# A nanobody against a DUF1508 domain: reading the interface one mutation at a time

Let us begin with a tyrosine. It sits in a loop of the target, just past the end of a strand, and in the starting model four different binder residues crowd around it. An aromatic ring with a polar hydroxyl can interest several kinds of side chain, so keep it in view.

The target is a DUF1508 domain-containing protein from Metamycoplasmataceae, and the binder is a nanobody. Every structure here was modelled, and each mutation's effect was inferred from how a structure predictor scored the interface; nothing was measured.

Target sequence: MAKWFYRLRGSNTTGKNAKSFPCGSAYQYDKAMEIAKEVIDKKQYKEVQIERIQIIKIVRNEGDKGGDKNY

Starting nanobody: QVQLVESGGGLVQAGDSLRLSCAASGRTSSSFVYAWFRQAPGKEREFVAAIRGSSGSTYYADSVRGRFTISKDNAKNTVNLRMNSLKSEDTAIYYCAANNIVDIEDAAPSEMYDYWGQGTQVTVSS

A model of the two together, with the target as the first chain:
Amino acid sequence: MAKWFYRLRGSNTTGKNAKSFPCGSAYQYDKAMEIAKEVIDKKQYKEVQIERIQIIKIVRNEGDKGGDKNY
Amino acid sequence: QVQLVESGGGLVQAGDSLRLSCAASGRTSSSFVYAWFRQAPGKEREFVAAIRGSSGSTYYADSVRGRFTISKDNAKNTVNLRMNSLKSEDTAIYYCAANNIVDIEDAAPSEMYDYWGQGTQVTVSS
Repeated sequence: MAKWFYRLRGSNTTGKNAKSFPCGSAYQYDKAMEIAKEVIDKKQYKEVQIERIQIIKIVRNEGDKGGDKNY
Repeated sequence: QVQLVESGGGLVQAGDSLRLSCAASGRTSSSFVYAWFRQAPGKEREFVAAIRGSSGSTYYADSVRGRFTISKDNAKNTVNLRMNSLKSEDTAIYYCAANNIVDIEDAAPSEMYDYWGQGTQVTVSS
């Protein structure tokens, strides 16, 4: 069964070319919000996006038999 | 925004001890969890141990519990892995990883980490 997780990305810029950076991960939404609030309260970034991610397929080259076994 | 550089790998005999270090720099935070993963030839990357920088809370894979100790020097911003009673099965490339993760119990899956070092080789000969 594919497992959802949340990834947080912080940004200090806005607009069409704004850059964001990874700033956390969590399996539960309330934990993702905890990270987001911490990042905003500590002024690490001006805004935080919370993405919900499900890896639906991993395709590997034939030579990589020992890569990550995660979903 | 975060750089991790591993060091301390090498060739040792079974039963020996070895200490790995991971230097963290850039936009780190006290809320970060730091972890060691390892990957042996022909095998999948596996979790070894994790530590939360702020609290010192730790989490270990069963295969290393009691033999390996993860620690963090907050002044130097380095994460260390003391590996005792090394076995040939511990032969692998060891990777340092980091991210802000609320619960240390969620720190074992590699998908939780956005920042990775390049790895350091540990070889245990019998």

Numbering runs sequentially along each chain. Our tyrosine is the target's Tyr27. Beside it lie the target's Phe5 and the strand from Phe21 to Ala26; across from them runs a helix carrying Lys31, Glu34, Ile35 and Glu38. The binder's long CDR3 covers most of this, while CDR1 reaches Glu38 and the loop at Gln44 and Tyr45.

Each trial below was compared with the running best, which at first is the starting design.

## Trial 1: Ser29Arg and Glu111Arg

Together, these CDR1 and CDR3 mutations underperformed the running best in silico, so neither was kept. Ser29 had only grazed the target's Gln44. Glu111 did more, resting against Phe5 and Tyr27 and hydrogen bonding to Tyr27. With both arginines, the model could not place the binder confidently. Replacing an acid with a base at position 111 may have cost that polar contact, but the pair cannot be separated.

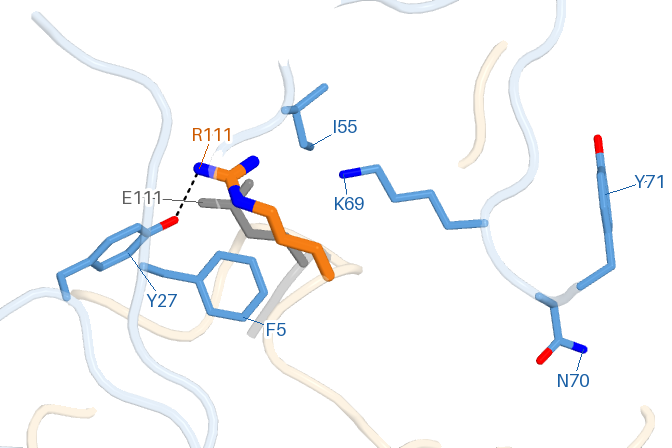
Glu111Arg in close-up, with the old side chain in gray, the new one in orange and target residues, including Phe5 and Tyr27, in blue. These views use one predicted model apiece and draw its polar contacts as dashes; some don't hold up in repeat predictions, and the text doesn't count them.

## Trial 2: Arg27Gln and Pro109His

This pair, one mutation in CDR1 and one in CDR3, outperformed the starting design in silico and became the running best. Arg27 had hydrogen bonded to the backbone of the target's Gln44 and packed on Tyr45; Gln27 made only light contact with both. His109 stayed against Tyr27, as Pro109 had, and the binder's Met112 now also reached Phe5. An aromatic histidine plausibly suits a tyrosine neighbor, though the trial does not show which mutation helped.

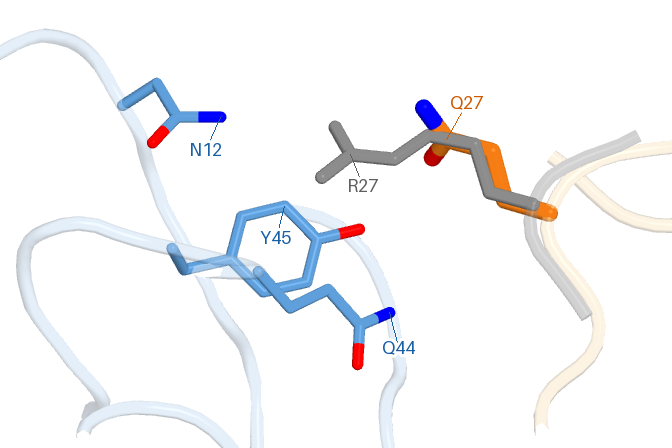
Arg27Gln in close-up, with the target's Asn12, Gln44 and Tyr45.

## Trial 3: Tyr115Phe

This single mutation near the end of CDR3 was expected neither to help nor to hurt: it came out level with the running best, which stayed unchanged. Tyr115 packed on the target's Pro22 and its side chain hydrogen bonded to the backbone there. Phe115 kept the packing without the hydrogen bond, and the modelled pose moved somewhat. The retained ring may account for most of what this position contributed.

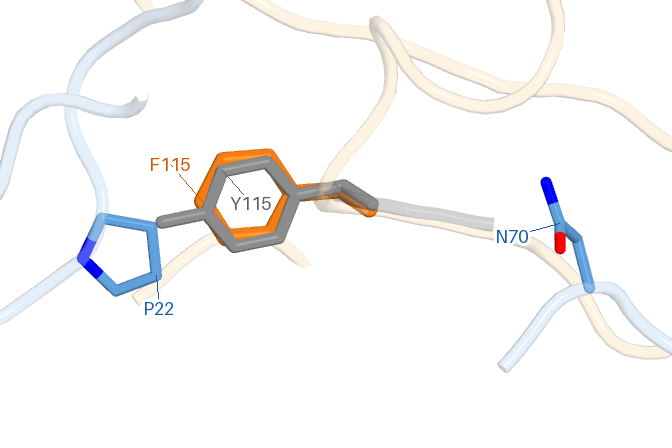
Tyr115Phe in close-up, with the target's Pro22 and Asn70.

## Trial 4: Ile101Ser

Here a CDR3 isoleucine became serine, and the mutation was predicted to destabilize the complex by a large margin. It was dropped. Ile101 made only slight contact with the target's Ser25, yet without it the model lost its confident placement. Direct contacts don't explain so large an effect. One possibility is that this greasy side chain helps hold the loop in shape.

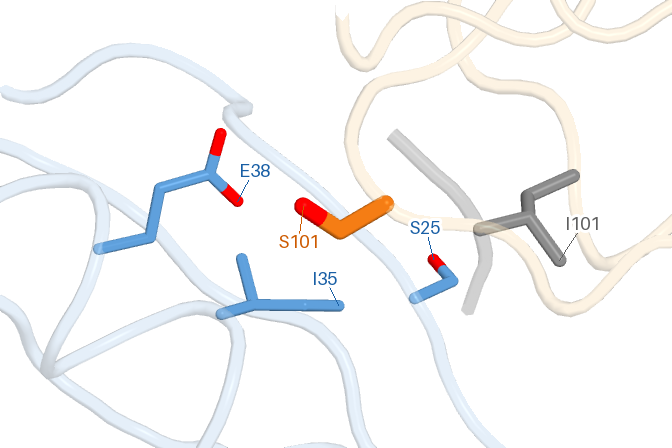
Ile101Ser laid onto the earlier design's pose, with the target's Ser25, Ile35 and Glu38.

## Trial 5: Asp106Leu and Glu111Gly

Both CDR3 mutations fell beside Tyr27, and the pair fared far worse than the running best, which was retained. Asp106 had packed on the target's tyrosine, while Glu111 had touched Phe5 and Tyr27 and hydrogen bonded to the latter. No dependable pose remained. Two acidic side chains vanished at once, one of them a hydrogen-bonding partner of Tyr27, which may be why; their separate shares are unknown.

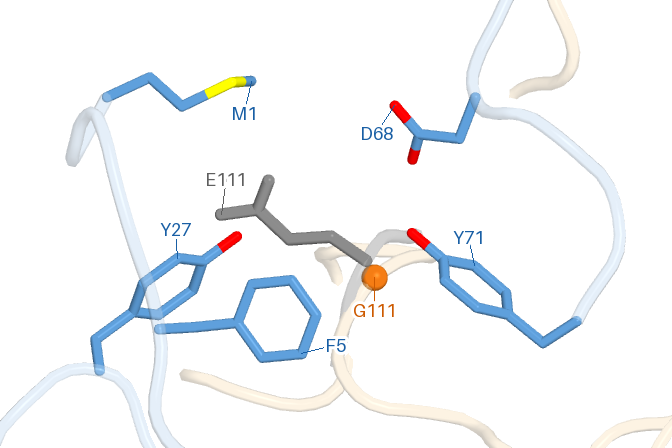
Glu111Gly in close-up, with target residues including Phe5, Tyr27 and Asp68.

## Trial 6: Ser31Lys and Asp106Ser

Combining a CDR1 lysine with a CDR3 serine was expected to hurt, and the running best stood. On paper, Lys31 looked attractive: where Ser31 had hydrogen bonded to the target's Glu38, the lysine packed on it and formed a salt bridge. Ser106 still rested on Tyr27. The listed contacts therefore don't explain the decline, and a new salt bridge was no guarantee of a better prediction.

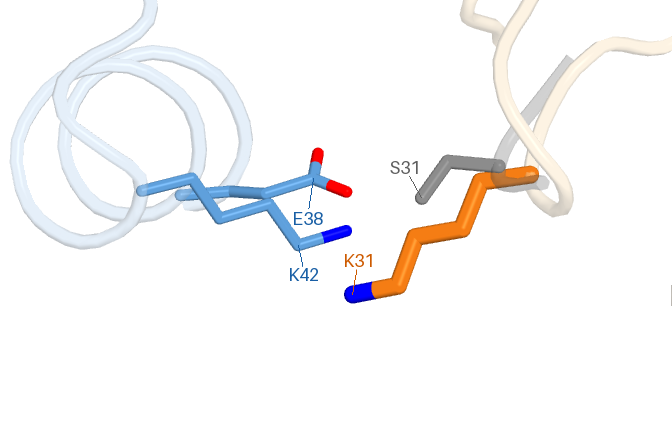
Ser31Lys in close-up, with the target's Glu38 and Lys42.

## Trial 7: Asn99His and Ser110Ala

These two CDR3 mutations underperformed in silico and were not carried forward. Asn99 packed on the target's Gly24 and hydrogen bonded to its backbone and to Ser25. His99 kept all that and spread onto Pro22 and Cys23 as well. Ala110 lost a faint touch on Asp68, while Met112 gained a backbone hydrogen bond to Ser25. More contacts, then, but a poorer prediction, and the contacts don't say why.

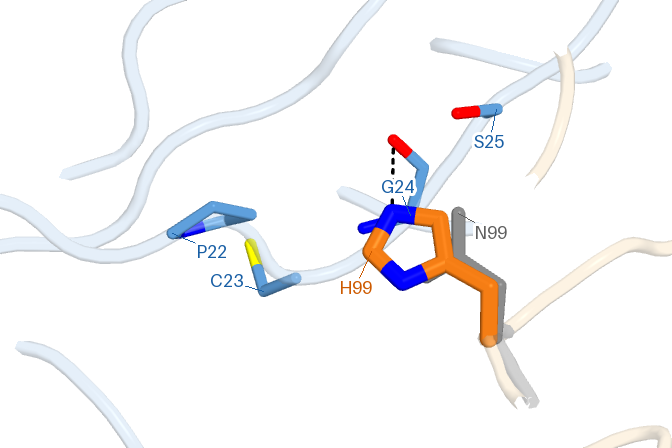
Asn99His in close-up, with the target's Pro22, Cys23, Gly24 and Ser25.

## Trial 8: Ser31Trp

Now position 31 in CDR1 again, this time alone. The tryptophan was predicted to stabilize the complex, and it joined the running best. Ser31 had offered one hydrogen bond to the target's Glu38. Trp31 kept a hydrogen bond there and also packed on Glu38 and Ile35. Neighboring Ser30 picked up hydrogen bonds to Glu38, and Asn100 exchanged its bond to Glu38 for one to the backbone of Cys23. A broad aromatic surface against Ile35 is a likely reason for the gain.

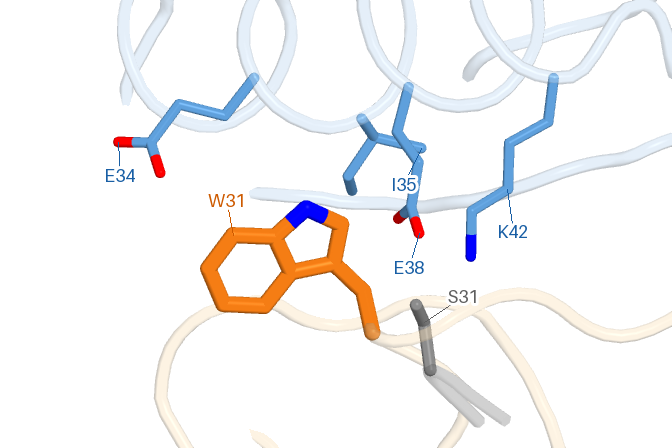
Ser31Trp in close-up, with the target's Glu34, Ile35, Glu38 and Lys42.

## Trial 9: Asp106Gly and Asp114Ala

Removing these two CDR3 aspartates was predicted to destabilize the complex strongly, so both stayed in the running best. Gly106 kept only a trace of contact with the target's Tyr27; Ala114 still packed on Pro22. Losses spread further: Asp103 lost its salt bridge with Lys31, Val102 its packing on Glu34, and Glu111 its packing on Tyr27. The missing negative charges may matter, but the two mutations came together.

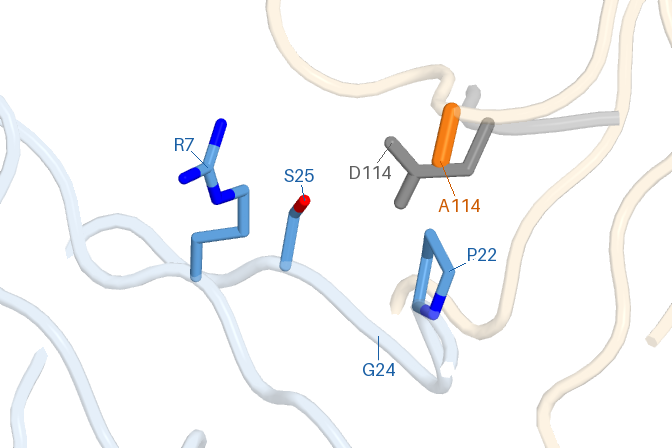
Asp114Ala in close-up, with the target's Arg7, Pro22, Gly24 and Ser25.

## Trial 10: Thr28Lys and Ser29Lys

Two adjacent CDR1 lysines were expected to hurt, and the running best did not change. Thr28 had made a backbone hydrogen bond to the target's Gln44, and Ser29 a hydrogen bond to Glu38. Lys28 made no steady contact and Lys29 only brushed Gln44. Ser30 lost its hydrogen bonds to Glu38, and Trp31 its packing on Ile35, though Asn100 regained a bond to Glu38. The loss of this polar network is the likeliest cause.

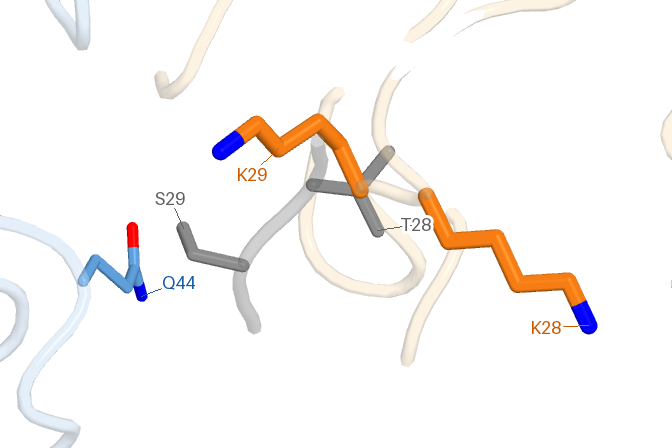
Ser29Lys and Thr28Lys in close-up, with the old binder laid onto the new pose and the target's Gln44 shown.

## Trial 11: Tyr115Arg

Back at position 115, arginine alone underperformed the running best in silico and was set aside. Tyr115's packing on the target's Pro22 shrank to a light touch, and its hydrogen bond to the backbone there disappeared. Met112 gained a backbone hydrogen bond to Ser25, evidently without making up the difference. A charged, flexible chain is probably a poor substitute for an aromatic ring against proline.

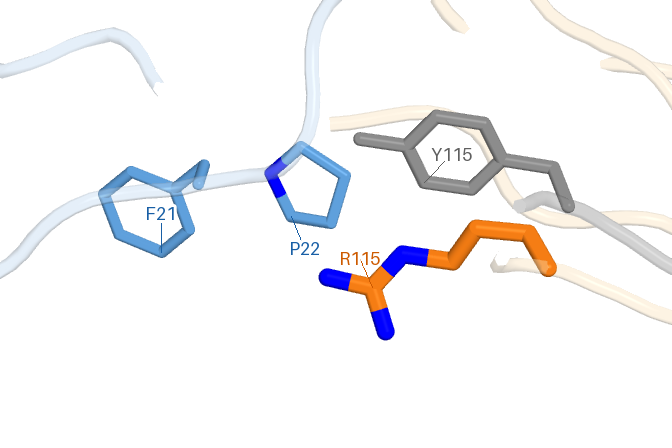
Tyr115Arg in close-up, with the target's Phe21 and Pro22.

## Trial 12: Met112Trp and Tyr115Leu

This CDR3 pair did far worse than the running best, which kept its methionine and tyrosine. Met112 had packed on the target's Phe5, Ser25, Ala26 and Tyr27, and Tyr115 on Pro22. Afterwards there was no trustworthy pose to read. Tryptophan may be too bulky for a spot hemmed in by four residues, but the lost tyrosine could equally have contributed.

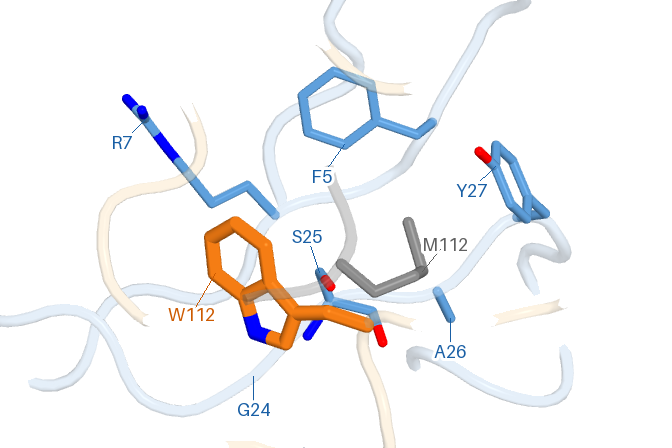
Met112Trp in close-up, with target residues including Phe5, Ser25, Ala26 and Tyr27.

## Trial 13: Ile101Asp and Tyr115Phe

With these two CDR3 mutations, the complex was predicted to be strongly destabilized, and the running best held. Ile101 only skimmed the target's Ser25 and Ile35, but the model again failed to settle on a pose. Tyr115Phe had been neutral by itself in an earlier background, so suspicion falls on the aspartate: a charge where a greasy side chain had been. That remains an inference.

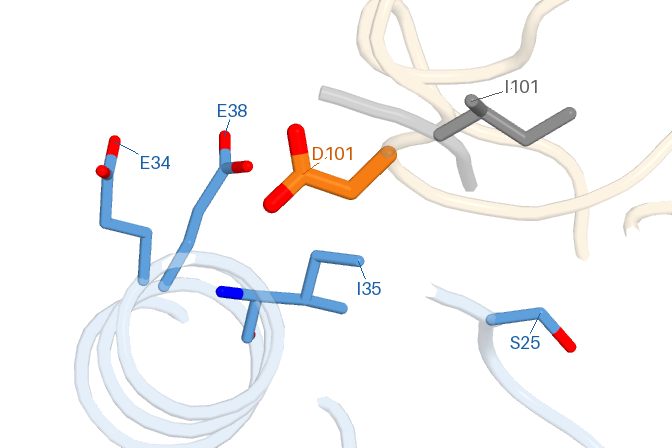
Ile101Asp laid onto the earlier design's pose, with the target's Ser25, Glu34, Ile35 and Glu38.

## Trial 14: Asp114Leu

Leucine at CDR3 position 114, tested alone, was expected to hurt badly and was rejected. It actually packed on more of the target, touching Arg7 as well as Pro22, and Met112 gained a backbone hydrogen bond to Ser25. What disappeared was a negative charge near the positively charged Arg7, with which Asp114 had formed a salt bridge in the starting model. That loss may explain the result.

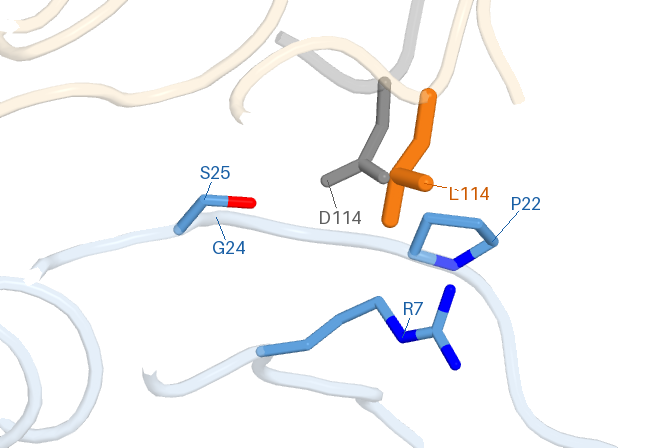
Asp114Leu in close-up, with the target's Arg7, Pro22, Gly24 and Ser25.

## Trial 15: Val102Ile and Asp103Leu

Along the target's helix, this CDR3 pair underperformed in silico, leaving the running best as it was. Ile102 still packed on Lys31 and Ile35 but lost Glu34. Leu103 packed on Lys31 where Asp103 had formed a salt bridge, and Trp31 let go of Ile35. Trading an opposite charge for a greasy side chain beside a lysine is a plausible cause, though the isoleucine may have played a part.

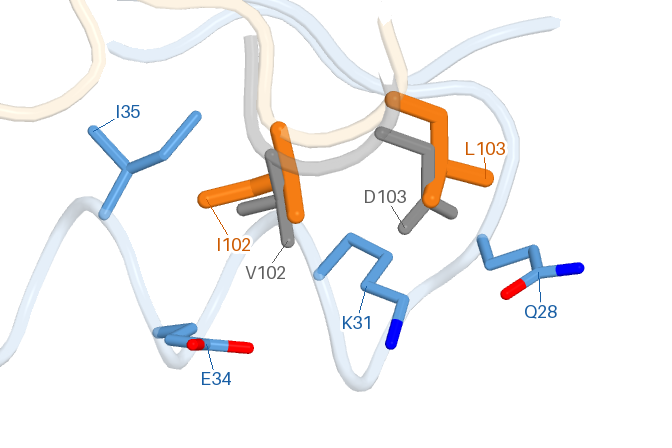
Val102Ile and Asp103Leu in close-up, with the target's Gln28, Lys31, Glu34 and Ile35.

## Trial 16: Met112Leu and Tyr113Leu

Two neighboring CDR3 residues became leucine, and the pair was predicted to stabilize the complex. Both entered the running best. Leu112 held on to the target's Phe5, Ser25 and Tyr27, giving up only Ala26. Position 113 had no steady target contact before or after. A compact hydrophobic side chain evidently remains compatible with the Phe5 and Tyr27 surface, but the contacts don't reveal the source of the gain.

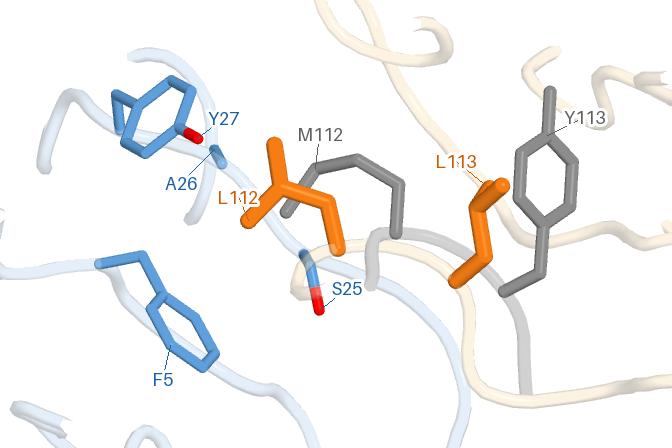
Met112Leu and Tyr113Leu in close-up, with the target's Phe5, Ser25, Ala26 and Tyr27.

## Trial 17: Leu112Ser

Serine at position 112 in CDR3, as a lone mutation, was predicted to destabilize the complex severely; the leucine stayed. Leu112 had packed on the target's Phe5, Ser25 and Tyr27. With serine the confident pose was gone. A small polar side chain offers little to two aromatic rings, which probably accounts for much of the drop.

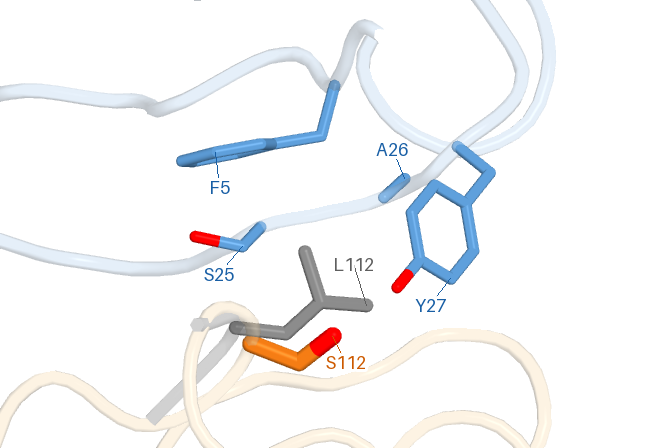
Leu112Ser laid onto the earlier design's pose, with the target's Phe5, Ser25, Ala26 and Tyr27.

## Trial 18: Asp106Phe and His109Val

Both CDR3 mutations changed residues packed on the target's Tyr27, and together they fell far short of the running best. Neither was adopted, and the model gave no reliable pose. Extra hydrophobic bulk did not rescue the contact with Tyr27; losing the aspartate's charge, the histidine's ring, or both may be responsible.

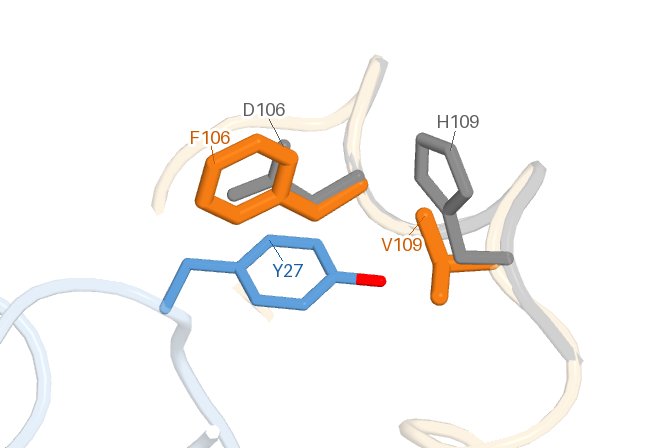
Asp106Phe and His109Val laid onto the earlier design's pose, with the target's Tyr27.

## The overall best design

The overall best is the design from trial 16, carrying Arg27Gln, Ser31Trp, Pro109His, Met112Leu and Tyr113Leu. It was predicted to be far better than the start, with a confidently modelled interface.

Final nanobody: QVQLVESGGGLVQAGDSLRLSCAASGQTSSWFVYAWFRQAPGKEREFVAAIRGSSGSTYYADSVRGRFTISKDNAKNTVNLRMNSLKSEDTAIYYCAANNIVDIEDAAHSELLDYWGQGTQVTVSS

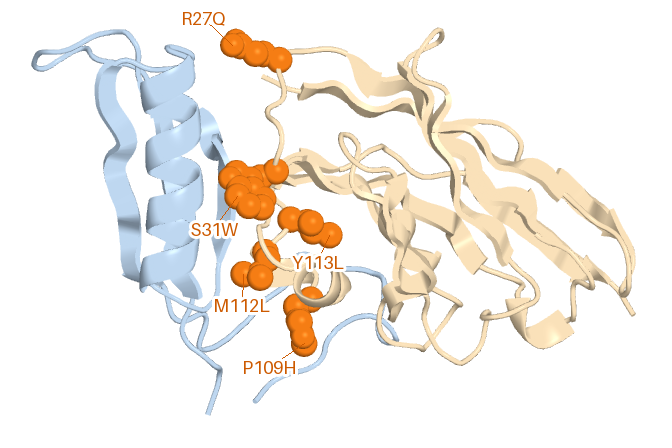
The whole final complex, with the target in pale blue, the binder in pale orange and the side chains that differ from the start as orange spheres.

## What this target wants from a binder

Around the target's Phe5 and Tyr27, the predictions favor a compact hydrophobic residue at binder position 112. Leucine and methionine both held there, and serine alone failed badly. Tryptophan also failed, but alongside another mutation. Acids are favored at 106 and 111, and histidine at 109 is compatible with Tyr27, though all the evidence at these three positions comes from paired mutations.

Against the target's Pro22, position 115 wants an aromatic ring: phenylalanine matched tyrosine when tested alone, and arginine did not. Position 114 wants aspartate, since leucine alone was strongly unfavorable despite packing well.

Facing the helix, tryptophan at 31 is the clearest single gain, pairing with Ile35 and Glu38. Keeping Val102 and Asp103 together is favored, with the aspartate opposite Lys31. Asn99 is best left alone, with the caveat that its only replacement came with a second mutation. Ile101 should stay hydrophobic even though it scarcely meets the target.

Finally, be wary of added positive charge. Every trial that introduced lysine or arginine fared worse, although only Tyr115Arg was tested by itself. And don't simply count contacts: several mutations added some and were still predicted to weaken the complex.